User: The target is a BolA family transcriptional regulator.

Target sequence: MIEFLEIRGMIQRLIPGARVEVSDMTGTGDHFEILVVSKAFEGKPLMEQHKMVFAALEDEMKDRIHAVKLKTKVK

Starting nanobody: DVQLVESGGGLVQPGGSLRLSCAASGFTLSSYNMGWFRQAPGKEREFIGAILGGSGRTFYAISEKGRFTISRDNSKNTLYLQMNSLRPEDTAVYYCAKFPYYAVGPADFVDYWGQGTLVTVSS

Modelled complex:
Amino acid sequence: MIEFLEIRGMIQRLIPGARVEVSDMTGTGDHFEILVVSKAFEGKPLMEQHKMVFAALEDEMKDRIHAVKLKTKVK
Amino acid sequence: DVQLVESGGGLVQPGGSLRLSCAASGFTLSSYNMGWFRQAPGKEREFIGAILGGSGRTFYAISEKGRFTISRDNSKNTLYLQMNSLRPEDTAVYYCAKFPYYAVGPADFVDYWGQGTLVTVSS
Repeated sequence: MIEFLEIRGMIQRLIPGARVEVSDMTGTGDHFEILVVSKAFEGKPLMEQHKMVFAALEDEMKDRIHAVKLKTKVK
Repeated sequence: DVQLVESGGGLVQPGGSLRLSCAASGFTLSSYNMGWFRQAPGKEREFIGAILGGSGRTFYAISEKGRFTISRDNSKNTLYLQMNSLRPEDTAVYYCAKFPYYAVGPADFVDYWGQGTLVTVSS
């Protein structure tokens, strides 16, 4: 089981200053819907924005994160 | 149009190995999260594992850890599932799955499914 603070920290390490909102979709601590808001996404296609977030999470998807649904915004 | 075509299923003895293929068309396979699922008779479709678009990092359901390996060949736009140490309870229809660029995980996140390939593990 992974905590919301850990998820936020991982994303903010790769995307400094990002606003991160985490929701546990099933209550099981391994299925997350995640909103990431950052100016770092400005000018990037949505696919690239989502790849940036998946890259931040990929190490934990081996063990503690089993489902992710992303949304990204510039502001 | 997106199509996923699984192949390589068949009858195999317990303890044996089998490699499934999923030929993708209509999109670049390496750009999307892809997964393998299976459905045994009378059961719900079960997640086996996935490979992330771009990086190619893989992850698996805990119950399958160590026996199954997902890989891809980008030049052939093809996804693979290597299954080792097969058991009778692995008997199922195996499905290739494409996720949208923003999601990965359970079956209800899947964009497109293949038609499936049957694997039977029996003496």

Model: All structures and outcomes here come from computation, not from measurements of binding.

User: Numbering each chain sequentially, the first step is F59V in the binder's CDR2, where Phe59 rests against target Met61 and Lys62. What happens?

Model: Predicted affinity is lower. No reliable pose emerges, but valine is probably too short to cover that patch.

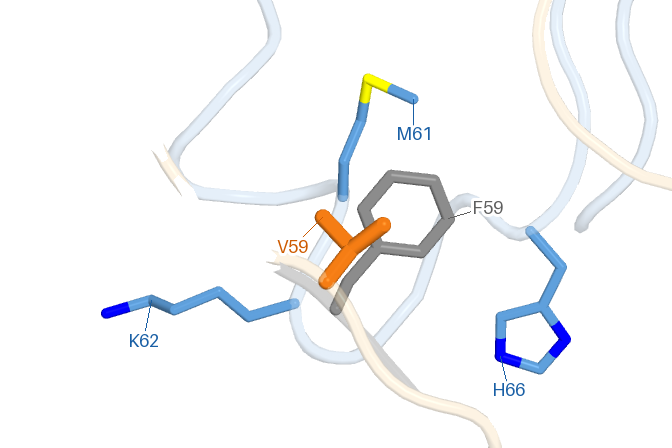
F59V near target Met61, Lys62 and His66, with the old side chain gray, the new one orange and target residues blue. Throughout, dashed lines are the polar contacts of just the one model drawn; the description keeps to bonds found in a majority of the models.

User: In CDR3, Tyr101 lies against target Leu46, Met47 and His50. What about Y101R?

Model: Predicted affinity is far lower, and the binder cannot be placed with confidence. A positive charge may suit this largely nonpolar patch poorly.

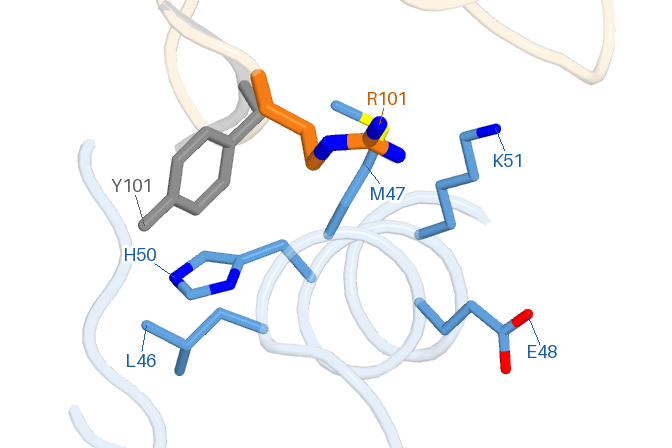
Y101R overlaid on the earlier pose, near target Leu46, Met47 and His50.

User: Arg57 in CDR2 touches target Glu58 and forms a salt bridge with Asp59. How does R57S fare?

Model: Predicted affinity is far higher, making this the best design so far. Ser57 loses the salt bridge but sits against target Glu58 and hydrogen-bonds to it. A small polar group likely fits there better than a long chain.

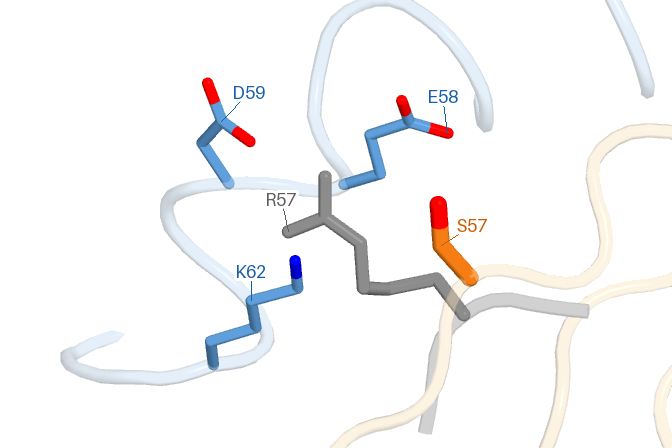
R57S beside target Glu58, Asp59 and Lys62.

User: And P106N, where the CDR3 proline rests on target Ala67?

Model: This lowers predicted affinity. Asn106 only grazes target His31 and Ala67, so it may give up proline's packing and rigidity for little return.

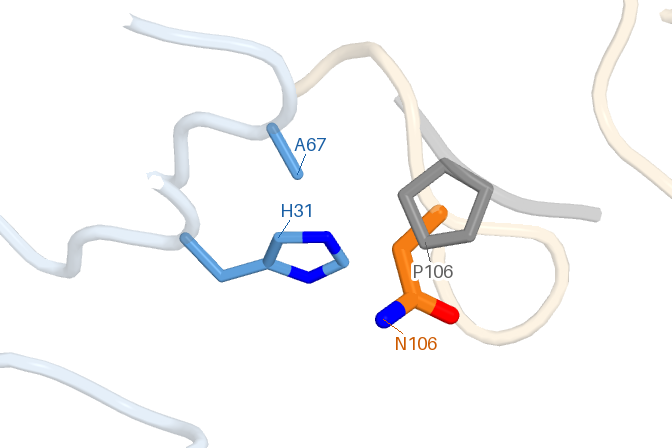
P106N beside target His31 and Ala67.

User: What does Y101L do to the tyrosine's site on target Leu46, Met47 and His50?

Model: Predicted affinity is lower. Leu101 keeps only Met47. Binder Ser31 replaces Tyr32 against that methionine, and binder Tyr102 gains packing on target Leu70, apparently without making up for the lost coverage.

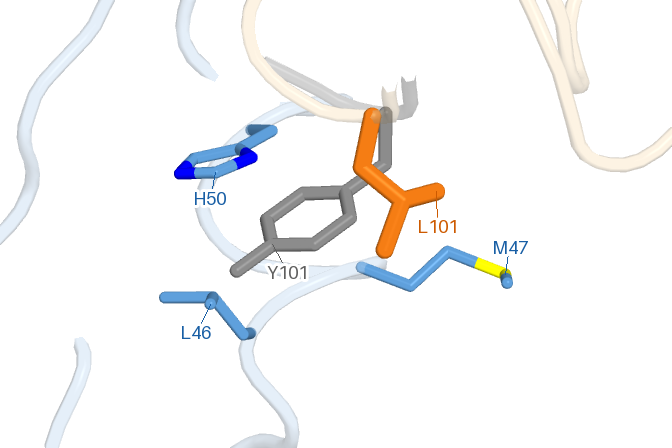
Y101L beside target Leu46, Met47 and His50.

User: L29V/G53A/P100D spans all three CDRs. Gly53 brushes target Lys51, while the others make no consistent contact. What follows?

Model: A much lower predicted affinity. Contacts at these positions are unchanged and do not explain it. Altered loop shape is possible, but no single change can be blamed.

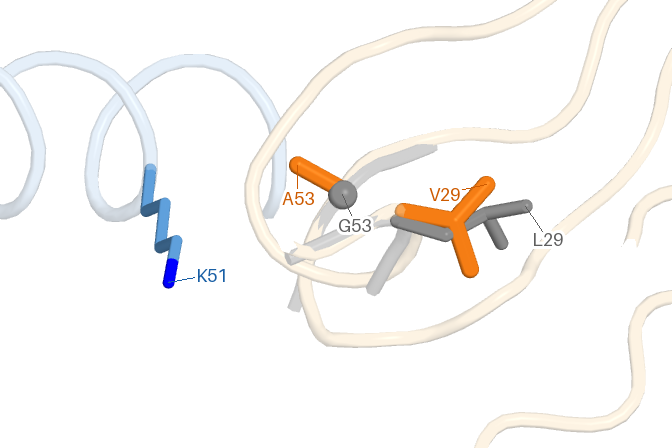
G53A and L29V, with target Lys51.

User: What about G54P/G105N/F109Y? Gly54 in CDR2 skims target Lys51. In CDR3, Gly105 skims target His66 and Ala67, and Phe109 contacts target Met25, Ala67 and Lys69.

Model: Predicted affinity is far lower, with no dependable pose. Replacing glycines could distort the loops, or the added hydroxyl could fit poorly.

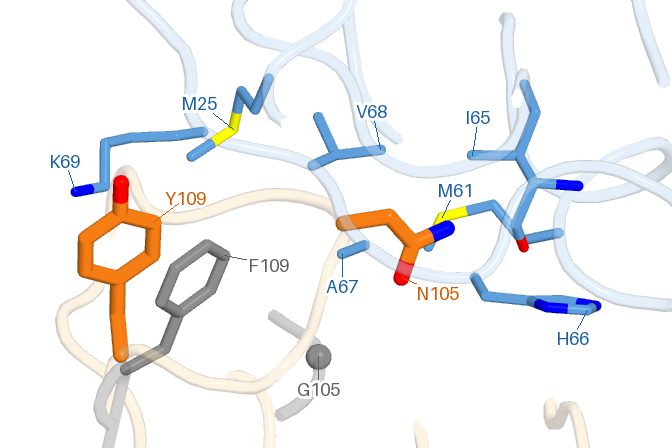
F109Y and G105N overlaid on the earlier pose, near target Met25, His66, Ala67 and Lys69.

User: And N33P/L52P/G105E? Asn33 in CDR1 grazes target Phe54, Leu52 in CDR2 lies against target Phe54 and Glu58, and Gly105 skims target His66 and Ala67.

Model: Together they leave predicted affinity much lower and the pose uncertain. Prolines restrict the backbone and remove its hydrogen-bond donors, which may disrupt the loop bases, though the glutamate could also contribute.

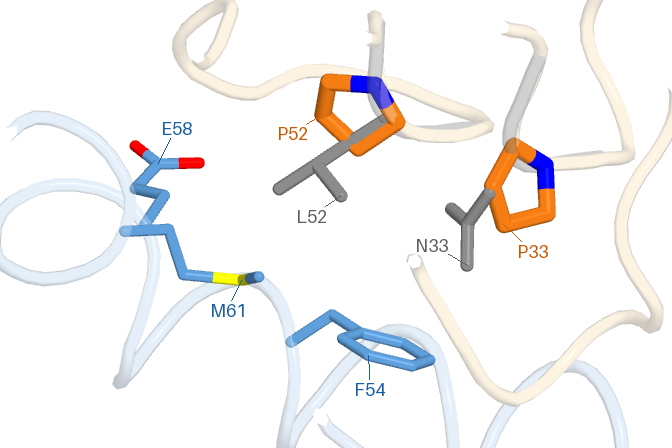
L52P and N33P overlaid on the earlier pose, near target Phe54, Glu58 and Met61.

User: In G54E/T58F/Y101F, CDR2's Gly54 and Thr58 lightly touch target Lys51 and Lys62 respectively, and Tyr101 covers target Leu46, Met47 and His50. What results?

Model: Predicted affinity is lower. Glu54 now leans on target Lys51, Phe58 stays peripheral, and Phe101 keeps the tyrosine's partners, so the contacts offer no clear cause.

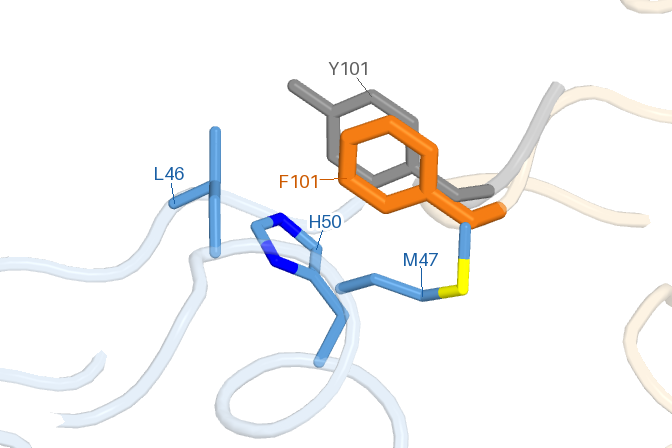
Y101F beside target Leu46, Met47 and His50.

User: Ser55 in CDR2 hydrogen-bonds to target Glu58. How does S55D compare?

Model: It has lower predicted affinity. The hydrogen bond gives way to a negative charge close to Glu58, which probably repels it.

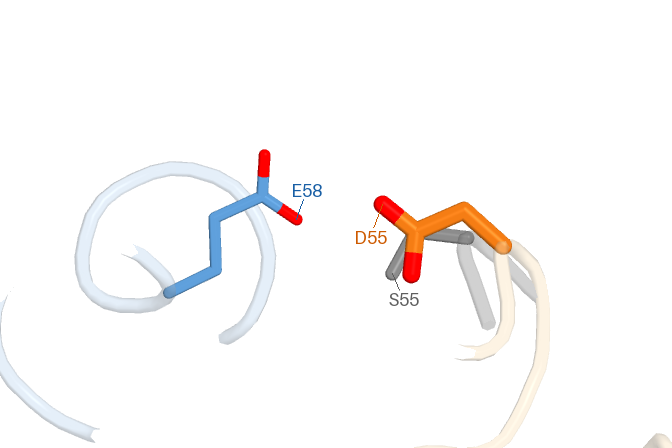
S55D beside target Glu58.

User: Binder Ser57 also touches and hydrogen-bonds to target Glu58. What about S57L?

Model: Predicted affinity is lower, so serine stays. Leu57 contacts target Glu58 and Lys62 without the hydrogen bond. Like arginine, it may be too bulky here.

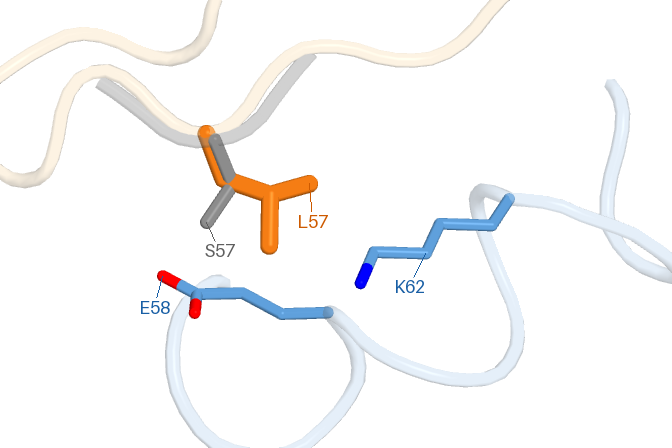
S57L beside target Glu58 and Lys62.

User: Tyr102 in CDR3 leans on target Lys69, and its backbone hydrogen-bonds to that of target Leu70. What does Y102L do?

Model: It makes predicted affinity far lower, leaving no trustworthy pose. Leucine may support pairing with the target's strand less well.

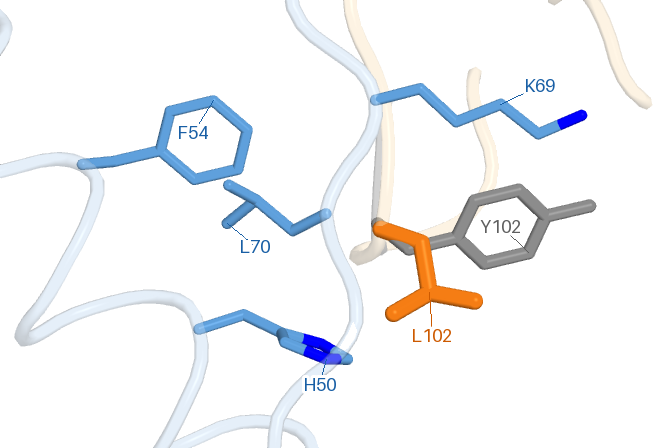
Y102L near target His50, Lys69 and Leu70.

User: And P106R, replacing the proline on target Ala67?

Model: Predicted affinity is higher, and the change joins R57S in the best design so far. Arg106 reaches target Met25, His31 and Ala67 and hydrogen-bonds to His31, while binder framework residue Ile62 meets target His66. Arginine's length likely allows contacts that asparagine could not make.

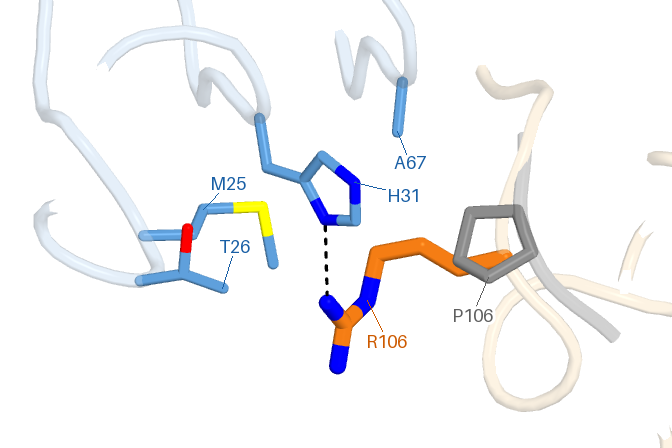
P106R beside target Met25, His31 and Ala67.

User: What about L52F/T58A/R106G? Leu52 now touches target Glu58 and Met61, Thr58 brushes target Lys62, and Arg106 holds the contacts just described.

Model: Predicted affinity is much lower. Phe52 adds target Phe54 and Ala58 remains marginal, but Gly106 hardly reaches target His31 and Ala67. Elsewhere, gains include a salt bridge from binder Lys65 to target Asp63, while binder Ser57 and Ala103 lose packing. Losing arginine plausibly matters, though this step does not isolate it.

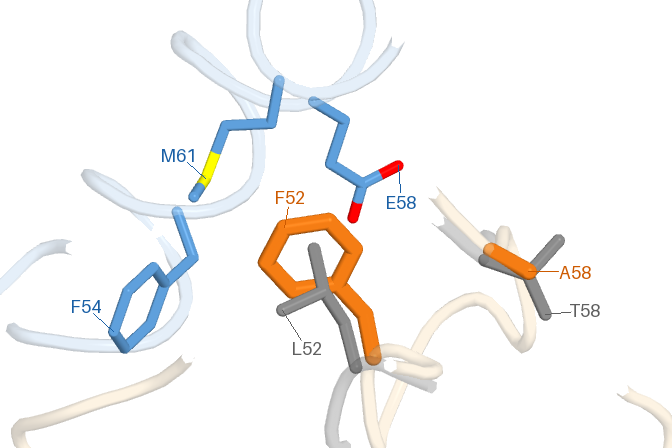
L52F and T58A, with target Phe54, Glu58 and Met61.

User: How does S31D/Y101S/Y102T fare? Ser31 in CDR1 grazes target Met47 and Lys51. Tyr101 covers target Leu46, Met47 and His50, and Tyr102 touches target His50 and Lys69 while pairing with Leu70.

Model: Predicted affinity is higher, and all three changes carry forward. Asp31 touches target Met47 and forms a salt bridge with Lys51. Ser101 contacts target Met47 and hydrogen-bonds to His50, while Thr102 keeps target His50 and the Leu70 backbone bond. Binder Leu52 gains target Phe54 and binder Val104 gains target Met61, though Ser57 loses its hydrogen bond. The new polar contacts and threonine's preference for strands may all help, but their shares cannot be separated.

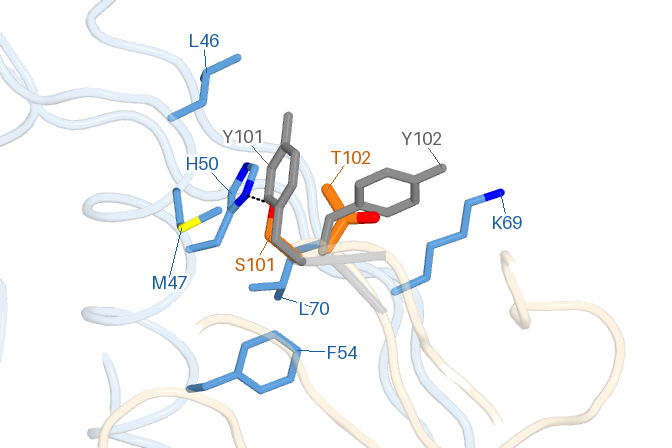
Y102T and Y101S near target Met47, His50, Lys69 and Leu70.

User: And T58S/A103I/V104F? Thr58 brushes target Lys62. In CDR3, Ala103 touches target Lys69, and Val104 sits against target Phe54 and Met61 while pairing with the backbone of Val68.

Model: Predicted affinity is far lower, and the binder's placement is unresolved. The larger CDR3 side chains may crowd the strand pairing, although the changes are only assessed together.

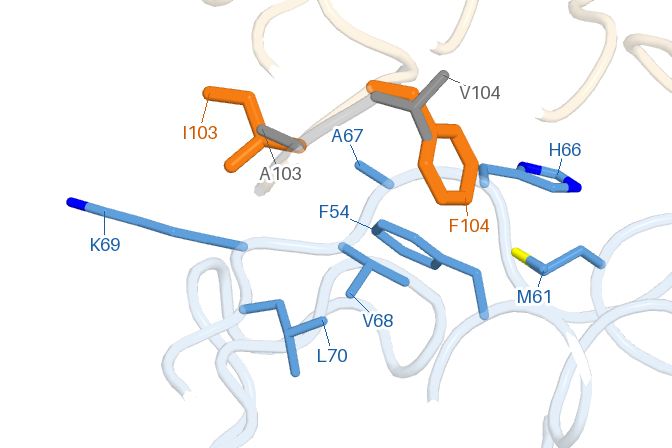
V104F and A103I near target Phe54, Met61, Val68 and Lys69.

User: Which design is best overall?

Model: The one carrying S31D/R57S/Y101S/Y102T/P106R, with a confidently modelled interface and far higher predicted affinity than the start.

Its sequence: DVQLVESGGGLVQPGGSLRLSCAASGFTLSDYNMGWFRQAPGKEREFIGAILGGSGSTFYAISEKGRFTISRDNSKNTLYLQMNSLRPEDTAVYYCAKFPSTAVGRADFVDYWGQGTLVTVSS

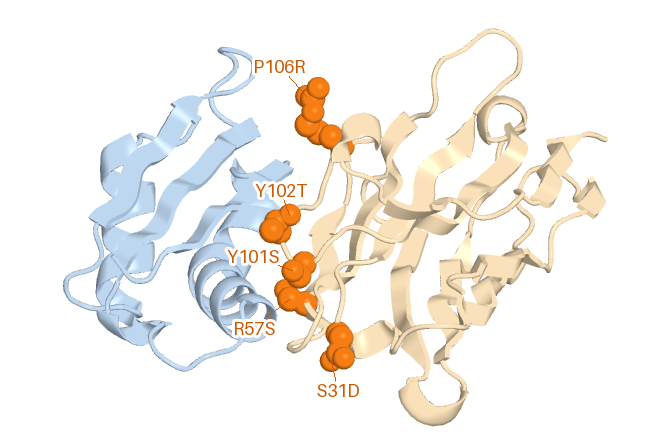
The final complex, with the target pale blue, the binder pale orange and side chains that differ from the start as orange spheres.

User: What does this target want from a binder?

Model: The predictions favor a CDR3 whose backbone pairs with target Val68 and Leu70, using compact Thr102, Ala103 and Val104. Nonpolar binder residues Leu52, Phe59 and Val104 cover target Phe54 and Met61, while Phe109 covers target Met25 and Lys69.

Single changes support small, neutral polar residues at binder positions 55 and 57 beside target Glu58, a large ring at 59, and a long hydrogen-bond donor at 106 reaching target His31. As a group, the predictions also favor an acid at binder position 31 facing target Lys51 and small hydroxyl-bearing residues at 101 and 102.

They disfavor an acid at binder position 55, bulk at 57, arginine or leucine at 101, and leucine at 102. Less certainly, since those changes come in combinations, they argue against prolines in CDR1 and CDR2 and larger side chains at 103 and 104.